Biochemist: The target is large ribosomal subunit protein bL9 from Planctomycetota, possibly just one domain. Its site is a stretch of strands and loops, facing the second and third helices of our minibinder.

Target: MKVLELLLVQDVPKLGRKGEIVKVKNGYGRNFLLPNKMASTVTKESLRQLEVEKKRQLQLELAKKEELKKMAKVLEVSTCNIEIKANEEGKLFGSISYATISEVFQKMGFDVKAEDIELEDASRYPIKELGIFPIQIRLHPEITAKGKVWVVPETES

Starting binder: SRERMEELRREFEELMRELREEAKKEPKSTRRWVKIFEQMFEMVAKNLRPEDMEGLRRFVERIAKRIKSKKLRELMEELFQILAEMAEAAQ

Predicted structure:
Amino acid sequence: MKVLELLLVQDVPKLGRKGEIVKVKNGYGRNFLLPNKMASTVTKESLRQLEVEKKRQLQLELAKKEELKKMAKVLEVSTCNIEIKANEEGKLFGSISYATISEVFQKMGFDVKAEDIELEDASRYPIKELGIFPIQIRLHPEITAKGKVWVVPETES
Amino acid sequence: SRERMEELRREFEELMRELREEAKKEPKSTRRWVKIFEQMFEMVAKNLRPEDMEGLRRFVERIAKRIKSKKLRELMEELFQILAEMAEAAQ
């Protein structure tokens, strides 16, 4: 007859999301949700703890975004140099891929993956010539760094 | 200065013209390296940023080592200096 009102402490498919108050049959709540720590009783304390956790998560997300914005600014002024053999017409004997560019950034201390790099002019990929190649590096769906790859000839010795 | 920038751009174009004329006196391989130099400098001149000057300096040094003509190397250095001044003036 009566339902049990519970606060979800994790997402439960087809029932609700973490932080929602749901009404469930007493047996389901007492014998499944509560013992498995999928929900808790609705009290002033449980609601207060949920609010504290939400504020903590928000602060972590904001701090992460700020760190990525700082990384984007550093990437935009950093020089990605690739020294490679080229013929007298400035053509490479091979090509430069996003994997190679990622490796250079990783050696510079940036955790940049190949799938997050894109030439601004896609028709110039793969890189087969000397030059300056503007790129975009996606650090976050809302944060993109604009950089350049400098492909220069090796020192002749 | 807007006036200073216009002076620097005029000097840049004059030196580029002189570079092209001097390159005509050189073997085919040298002319091709000068062409690469021209393309890089025109690209940088279109979007002047002070942070690009260190990379450009390294590039100039690498291309210049492949050029035997002293006059061409001197023109390349003058062009670098002009772009550096243009980048400062653009701030």

Structural biologist: That surface mixes hydrophobic residues, including Ile132, Trp150 and Pro153, with charged ones such as Glu83, Glu89 and Lys148. All structures and binding effects here are computed, not measured.

Biochemist: Does Met40Leu, in the binder's second helix, weaken binding?

Structural biologist: No, predicted binding is unchanged. Methionine touches the target's Gly131, Ile132 and Trp150, while leucine keeps only Ile132, apparently without penalty. We keep methionine.

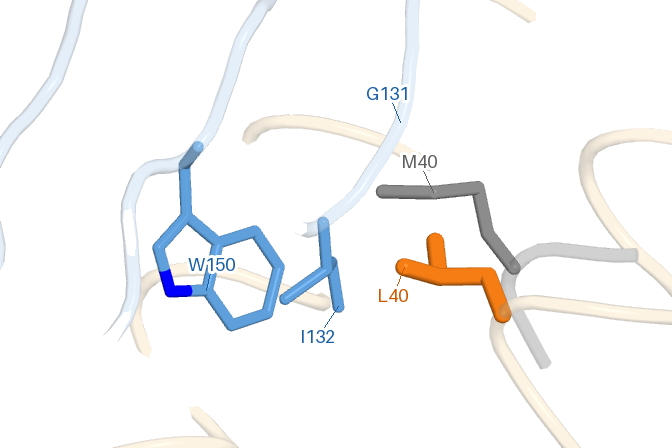
Met40Leu near target Gly131, Ile132 and Trp150, with the old side chain gray, the new one orange and target residues blue. Each close-up shows one of several predicted models, with close polar atoms joined by dashes; the text goes by what most predictions agree on, which may be fewer bonds.

Biochemist: Would a mutant with Trp33Leu and Gly55Ser beat the starting design?

Structural biologist: Most likely, and by a wide margin. In helix two, Leu33 gives up tryptophan's contacts with target Leu130 and Pro153, keeps Glu88 and adds Glu89. In helix three, Ser55 packs against target Trp150, which glycine only grazed. The binder's Phe59 now reaches Pro153, so the helices may seat better, though neither substitution can be credited alone. This becomes the working design.

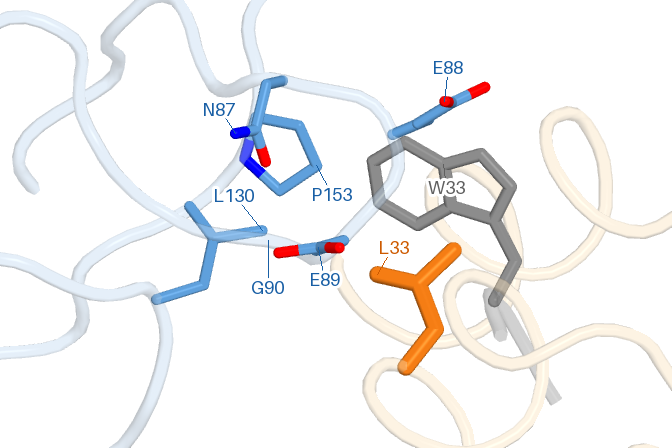
Trp33Leu near target Glu88, Glu89, Leu130 and Pro153.

Biochemist: Is Met43Tyr worth synthesizing for tighter binding?

Structural biologist: Yes, it is predicted to bind better. Tyrosine keeps methionine's contacts with target Ile132 and Pro134 and adds Lys148. Its broad ring plausibly covers that hydrophobic patch more fully. It joins the working design.

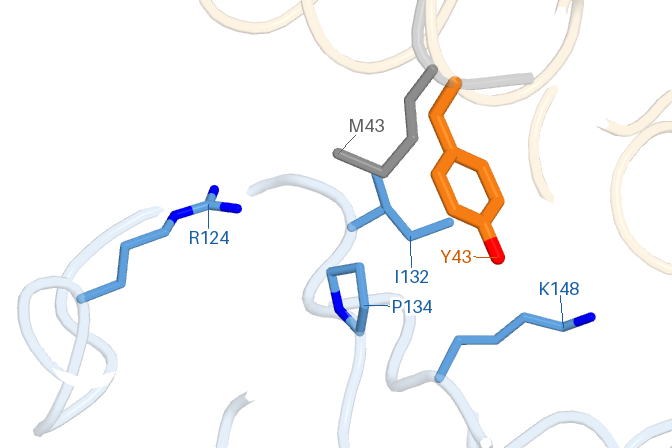
Met43Tyr near target Ile132, Pro134 and Lys148.

Biochemist: Is Asp52Glu, in helix three, likely to make the binder stickier?

Structural biologist: No, likely less sticky. Both acids touch target Trp150 and form a salt bridge with Lys148, but glutamate loses the hydrogen bond to Trp150, and the binder's Glu51 loses its hold on Val77 and Lys148. The extra methylene probably upsets this close arrangement, so aspartate stays.

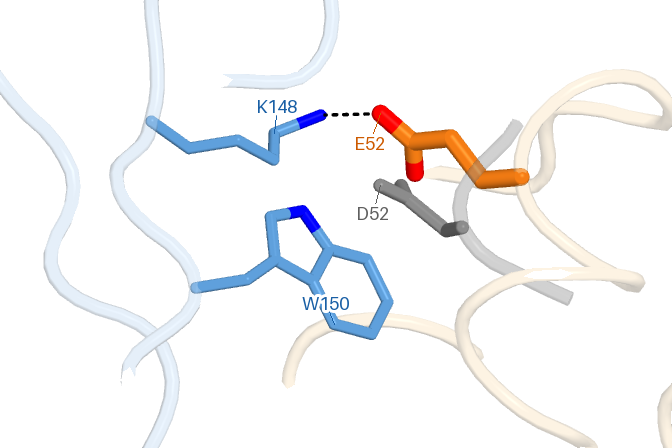
Asp52Glu near target Lys148 and Trp150.

Biochemist: Is binding lost with Lys28Arg?

Structural biologist: No, it is predicted to be preserved. Neither side chain makes steady contact with the target from this spot in helix two. Lysine stays.

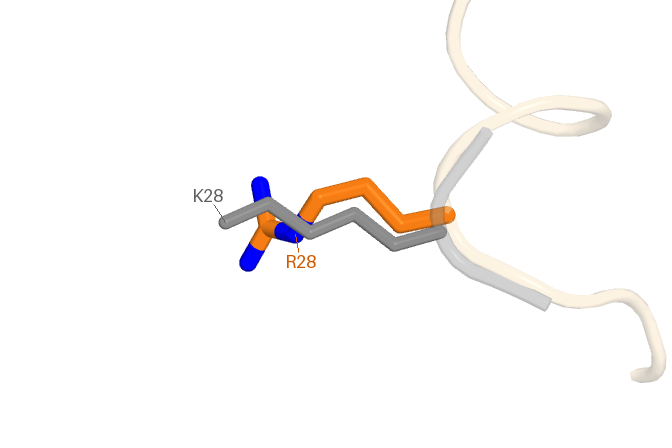
Lys28Arg, with no target residue close enough to draw.

Biochemist: Does Glu51Gln make a weaker binder?

Structural biologist: Yes, weaker in the predictions. Glutamate rests on target Val77 and pairs with Lys148, whereas neutral glutamine only brushes those two and Thr79. Losing both charge and packing may explain the drop. We keep glutamate.

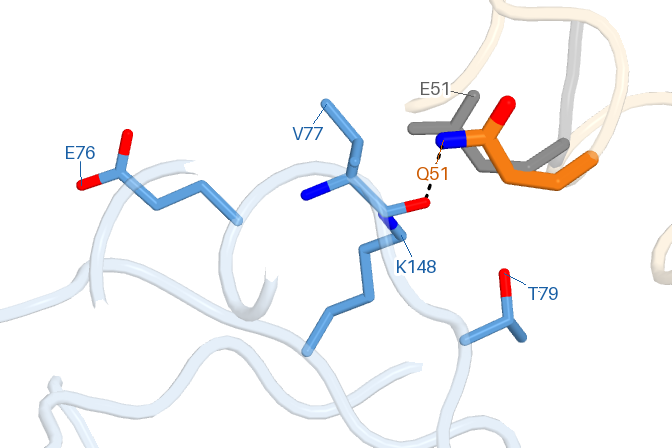
Glu51Gln near target Val77, Thr79 and Lys148.

Biochemist: If Met40Val were built, would it beat the working design?

Structural biologist: Most likely, yes. Valine keeps all of methionine's partners, Gly131, Ile132 and Trp150. The binder's Phe59 gains Trp150, and its Glu51 trades the Lys148 salt bridge for a backbone hydrogen bond to Thr79, so that bridge seems dispensable here. A compact side chain may fit more snugly than methionine or leucine. Val40 is carried forward.

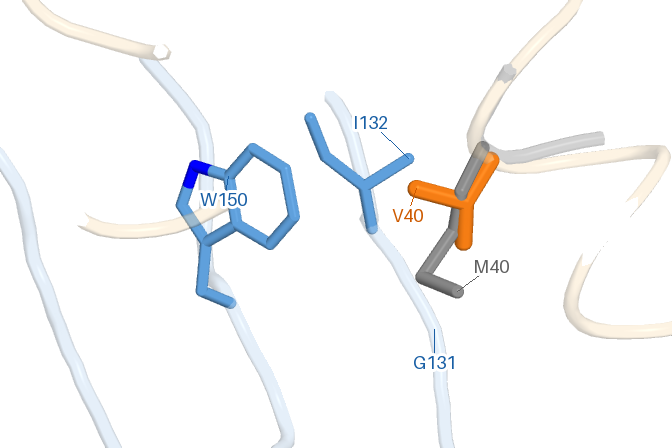
Met40Val near target Gly131, Ile132 and Trp150.

Biochemist: Is Ser29Ala with Ala64Leu worth making?

Structural biologist: Probably not, as predicted binding looks unchanged. Ala29, in helix two, adds target Glu89 to serine's contact with Glu88. Position 64, in helix three, has no lasting contact either way. Neither is kept.

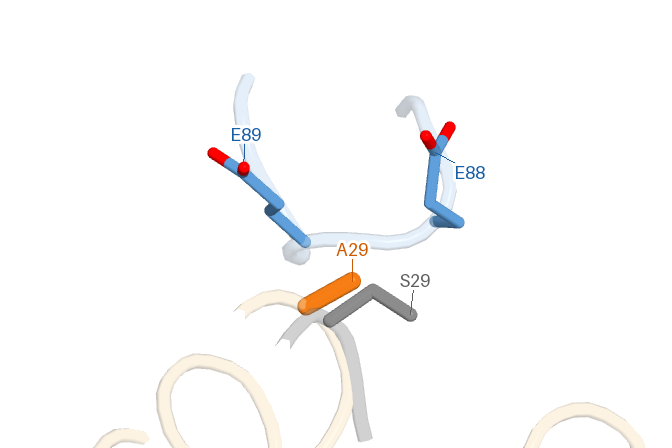
Ser29Ala near target Glu88 and Glu89.

Biochemist: Would Ser29Ala with Asn47Ser be stickier?

Structural biologist: No, likely unchanged. Alanine again touches Glu88 and Glu89, while neither asparagine nor serine at 47, in helix two, engages the target. The working design stands.

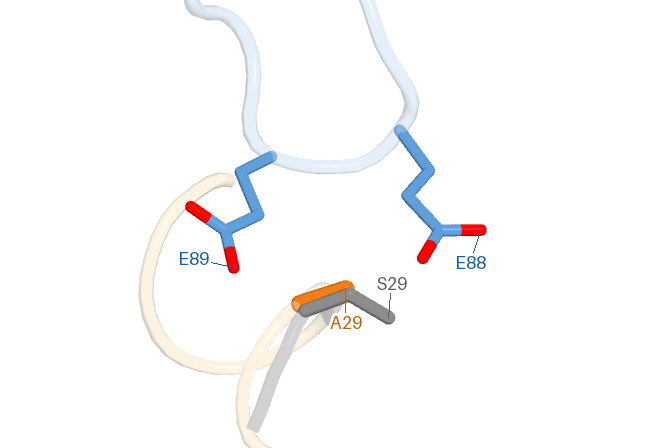
Ser29Ala beside target Glu88 and Glu89.

Biochemist: Is binding lost with Ser55Asp?

Structural biologist: No, it holds in the model. Serine hydrogen-bonds to target Asn81, aspartate bonds to Thr79 instead, and both lie against Trp150. One polar contact seems to replace another, and serine stays.

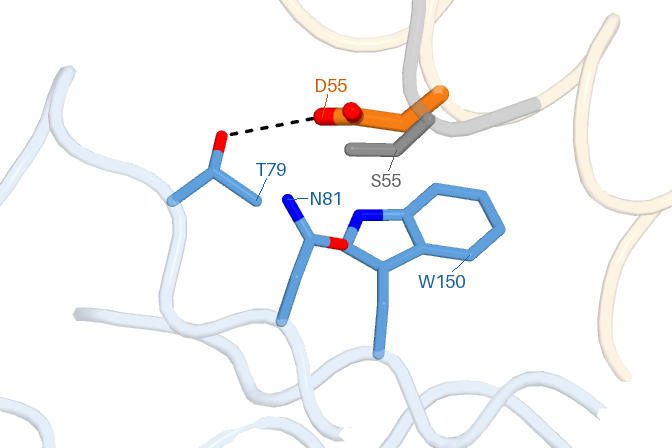
Ser55Asp near target Thr79, Asn81 and Trp150.

Biochemist: Does Arg32Lys, in helix two, weaken binding?

Structural biologist: No change is predicted. Lysine preserves the salt bridge to target Glu89 and avoids arginine's close approach to the like-charged Lys91, with no evident benefit. Either positive residue seems adequate, so arginine remains.

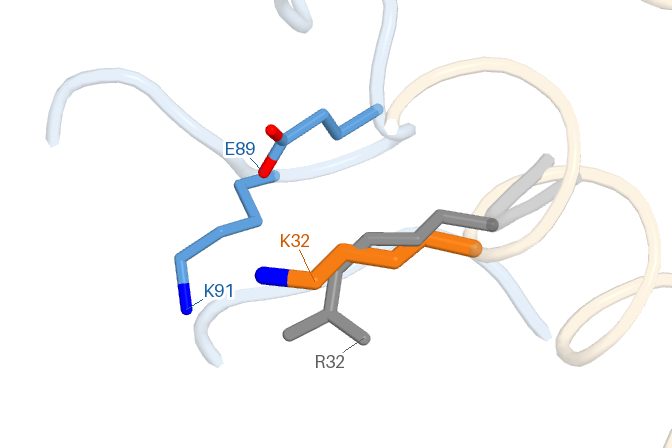
Arg32Lys near target Glu89 and Lys91.

Biochemist: Would Gln39Lys, in the same helix, beat the working design?

Structural biologist: Probably not; they'd be even. Glutamine hardly reaches target Glu129, whereas lysine forms a salt bridge with it. Such pairs can yield little when water competes for both charges. We keep glutamine.

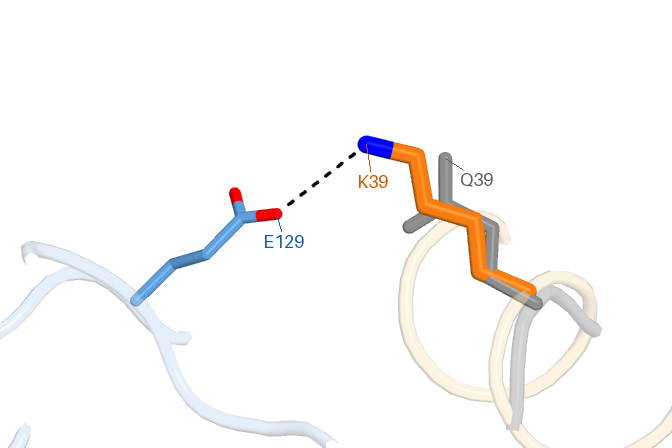
Gln39Lys near target Glu129.

Biochemist: Is Ser29Ala with Arg32Lys worth synthesizing?

Structural biologist: Probably not, since computed binding is level. Ala29 still touches target Glu88 and Lys32 still pairs with Glu89, much like the residues they replace. Neither is adopted.

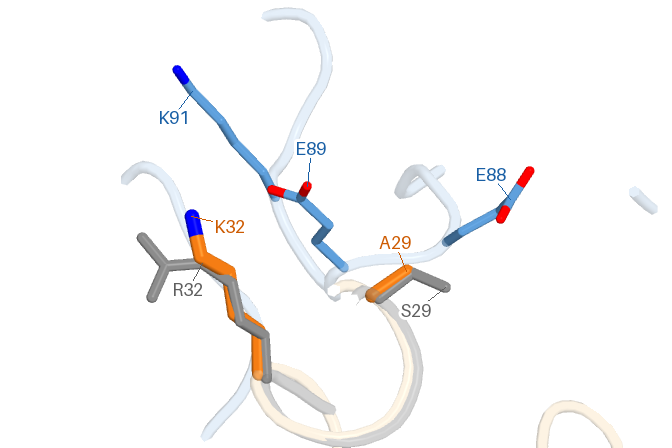
Arg32Lys and Ser29Ala near target Glu88, Glu89 and Lys91.

Biochemist: Is Lys28Arg with Ser29Ala likely to be stickier?

Structural biologist: No, likely the same. Arg28 just skims target Glu89, which lysine does not, and alanine retains the Glu88 contact. The working design stays.

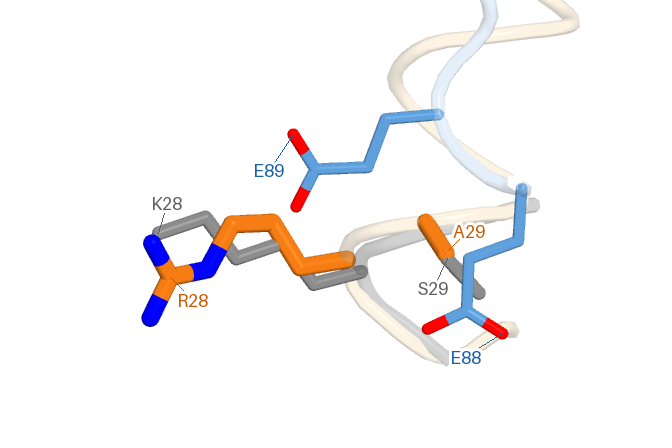
Ser29Ala and Lys28Arg near target Glu88 and Glu89.

Biochemist: Is binding lost with Val40Phe and Ser55Glu together?

Structural biologist: Yes, predicted binding declines sharply. Phe40 adds target Val152 to valine's partners, and Glu55 keeps Asn81 and Trp150 while adding Thr79. But the binder's Tyr43 loses Pro134, and its Asp52 stops packing against Lys148. Two larger side chains beside Trp150 may displace their neighbors, though we cannot blame either alone. Both are discarded.

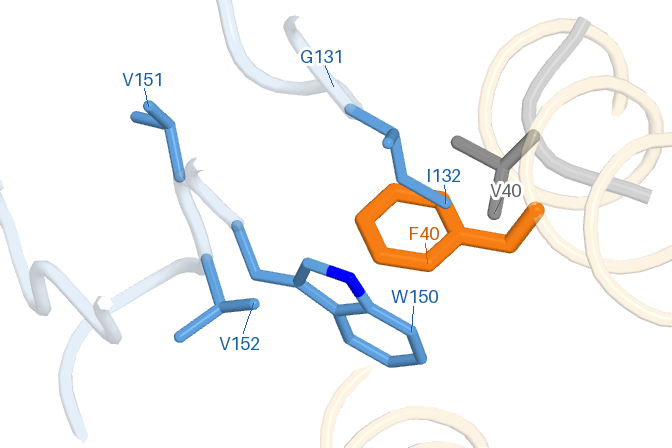
Val40Phe near target Gly131, Ile132, Trp150 and Val152.

Biochemist: Does Ser29Ala by itself weaken binding?

Structural biologist: No, the prediction is unchanged. Both residues touch target Glu88, suggesting that the hydroxyl contributes little. Serine remains.

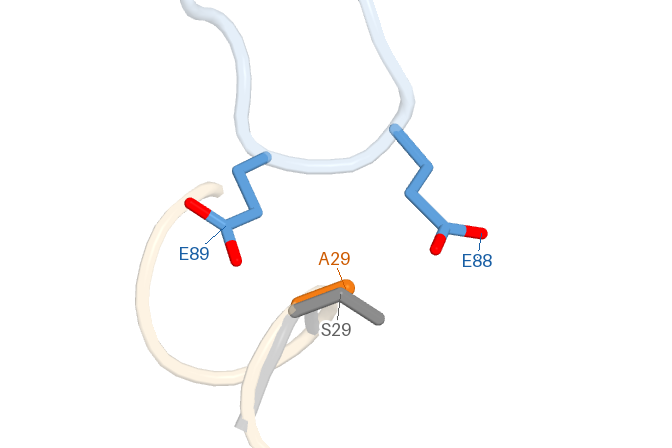
Ser29Ala alone, near target Glu88 and Glu89.

Biochemist: Would Arg58Gly with Ile63Met, both in helix three, beat the working design?

Structural biologist: Probably not; expect a tie. Glycine gives up arginine's salt bridge to target Glu83 and its contact with Val152, while Met63 keeps Pro153 and adds Leu130. The effects may cancel, or both may be small. Neither is kept.

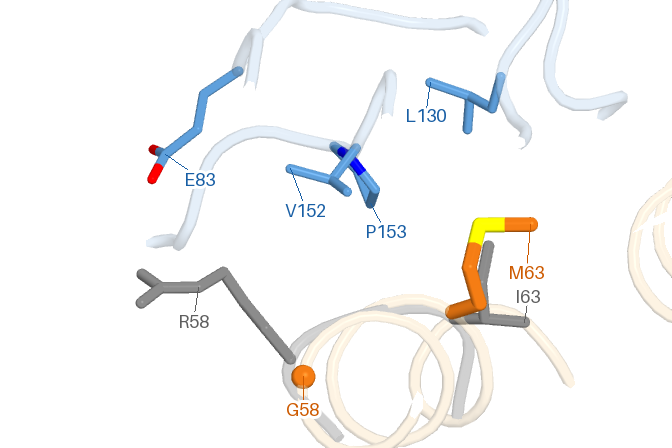
Ile63Met and Arg58Gly near target Glu83, Leu130, Val152 and Pro153.

Biochemist: Is Leu56Val worth making for tighter binding?

Structural biologist: Probably not, as modelled binding barely moves. Both hydrophobic side chains pack against target Trp150 from helix three, and leucine stays.

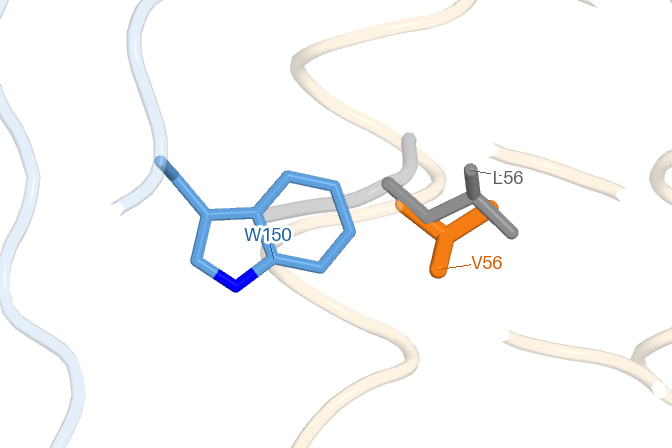
Leu56Val near target Trp150.

Biochemist: Which design comes out best overall?

Structural biologist: The one carrying Trp33Leu, Met40Val, Met43Tyr and Gly55Ser. It is predicted to bind far better than the start, with a confidently modelled interface.

Final binder: SRERMEELRREFEELMRELREEAKKEPKSTRRLVKIFEQVFEYVAKNLRPEDMESLRRFVERIAKRIKSKKLRELMEELFQILAEMAEAAQ

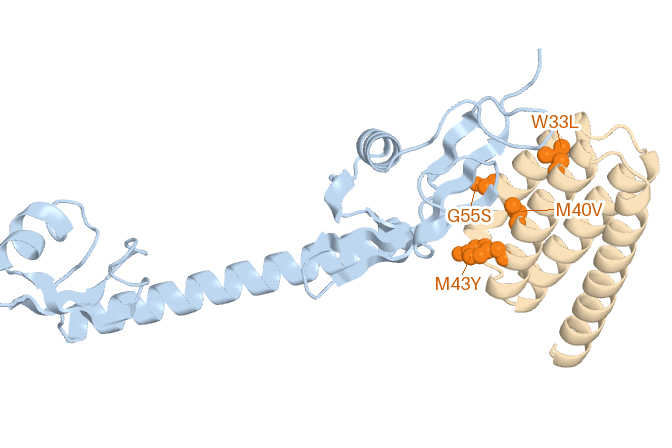
The final complex, with the target pale blue, the binder pale orange and side chains that differ from the start as orange spheres.

Biochemist: So what does this target want from a binder?

Structural biologist: The predictions favor close packing over its Ile132 and Trp150. On the binder, that means compact valine at 40, tyrosine at 43 reaching Pro134, and leucine or valine at 56. Leucine at 33 and serine at 55 are favored as a pair. Beside target Lys148 and Val77, the preference is aspartate at 52 and glutamate at 51. The binder's Arg62 and Arg66 meet target Glu83 and Glu156, though neither is varied here, and either positive residue at 32 suits Glu89.

The predictions argue against lengthening Asp52, replacing Glu51 with glutamine, or combining bulky residues at 40 and 55. The substitutions at 28, 29 and 39 bring no computed gain, even when they add a salt bridge.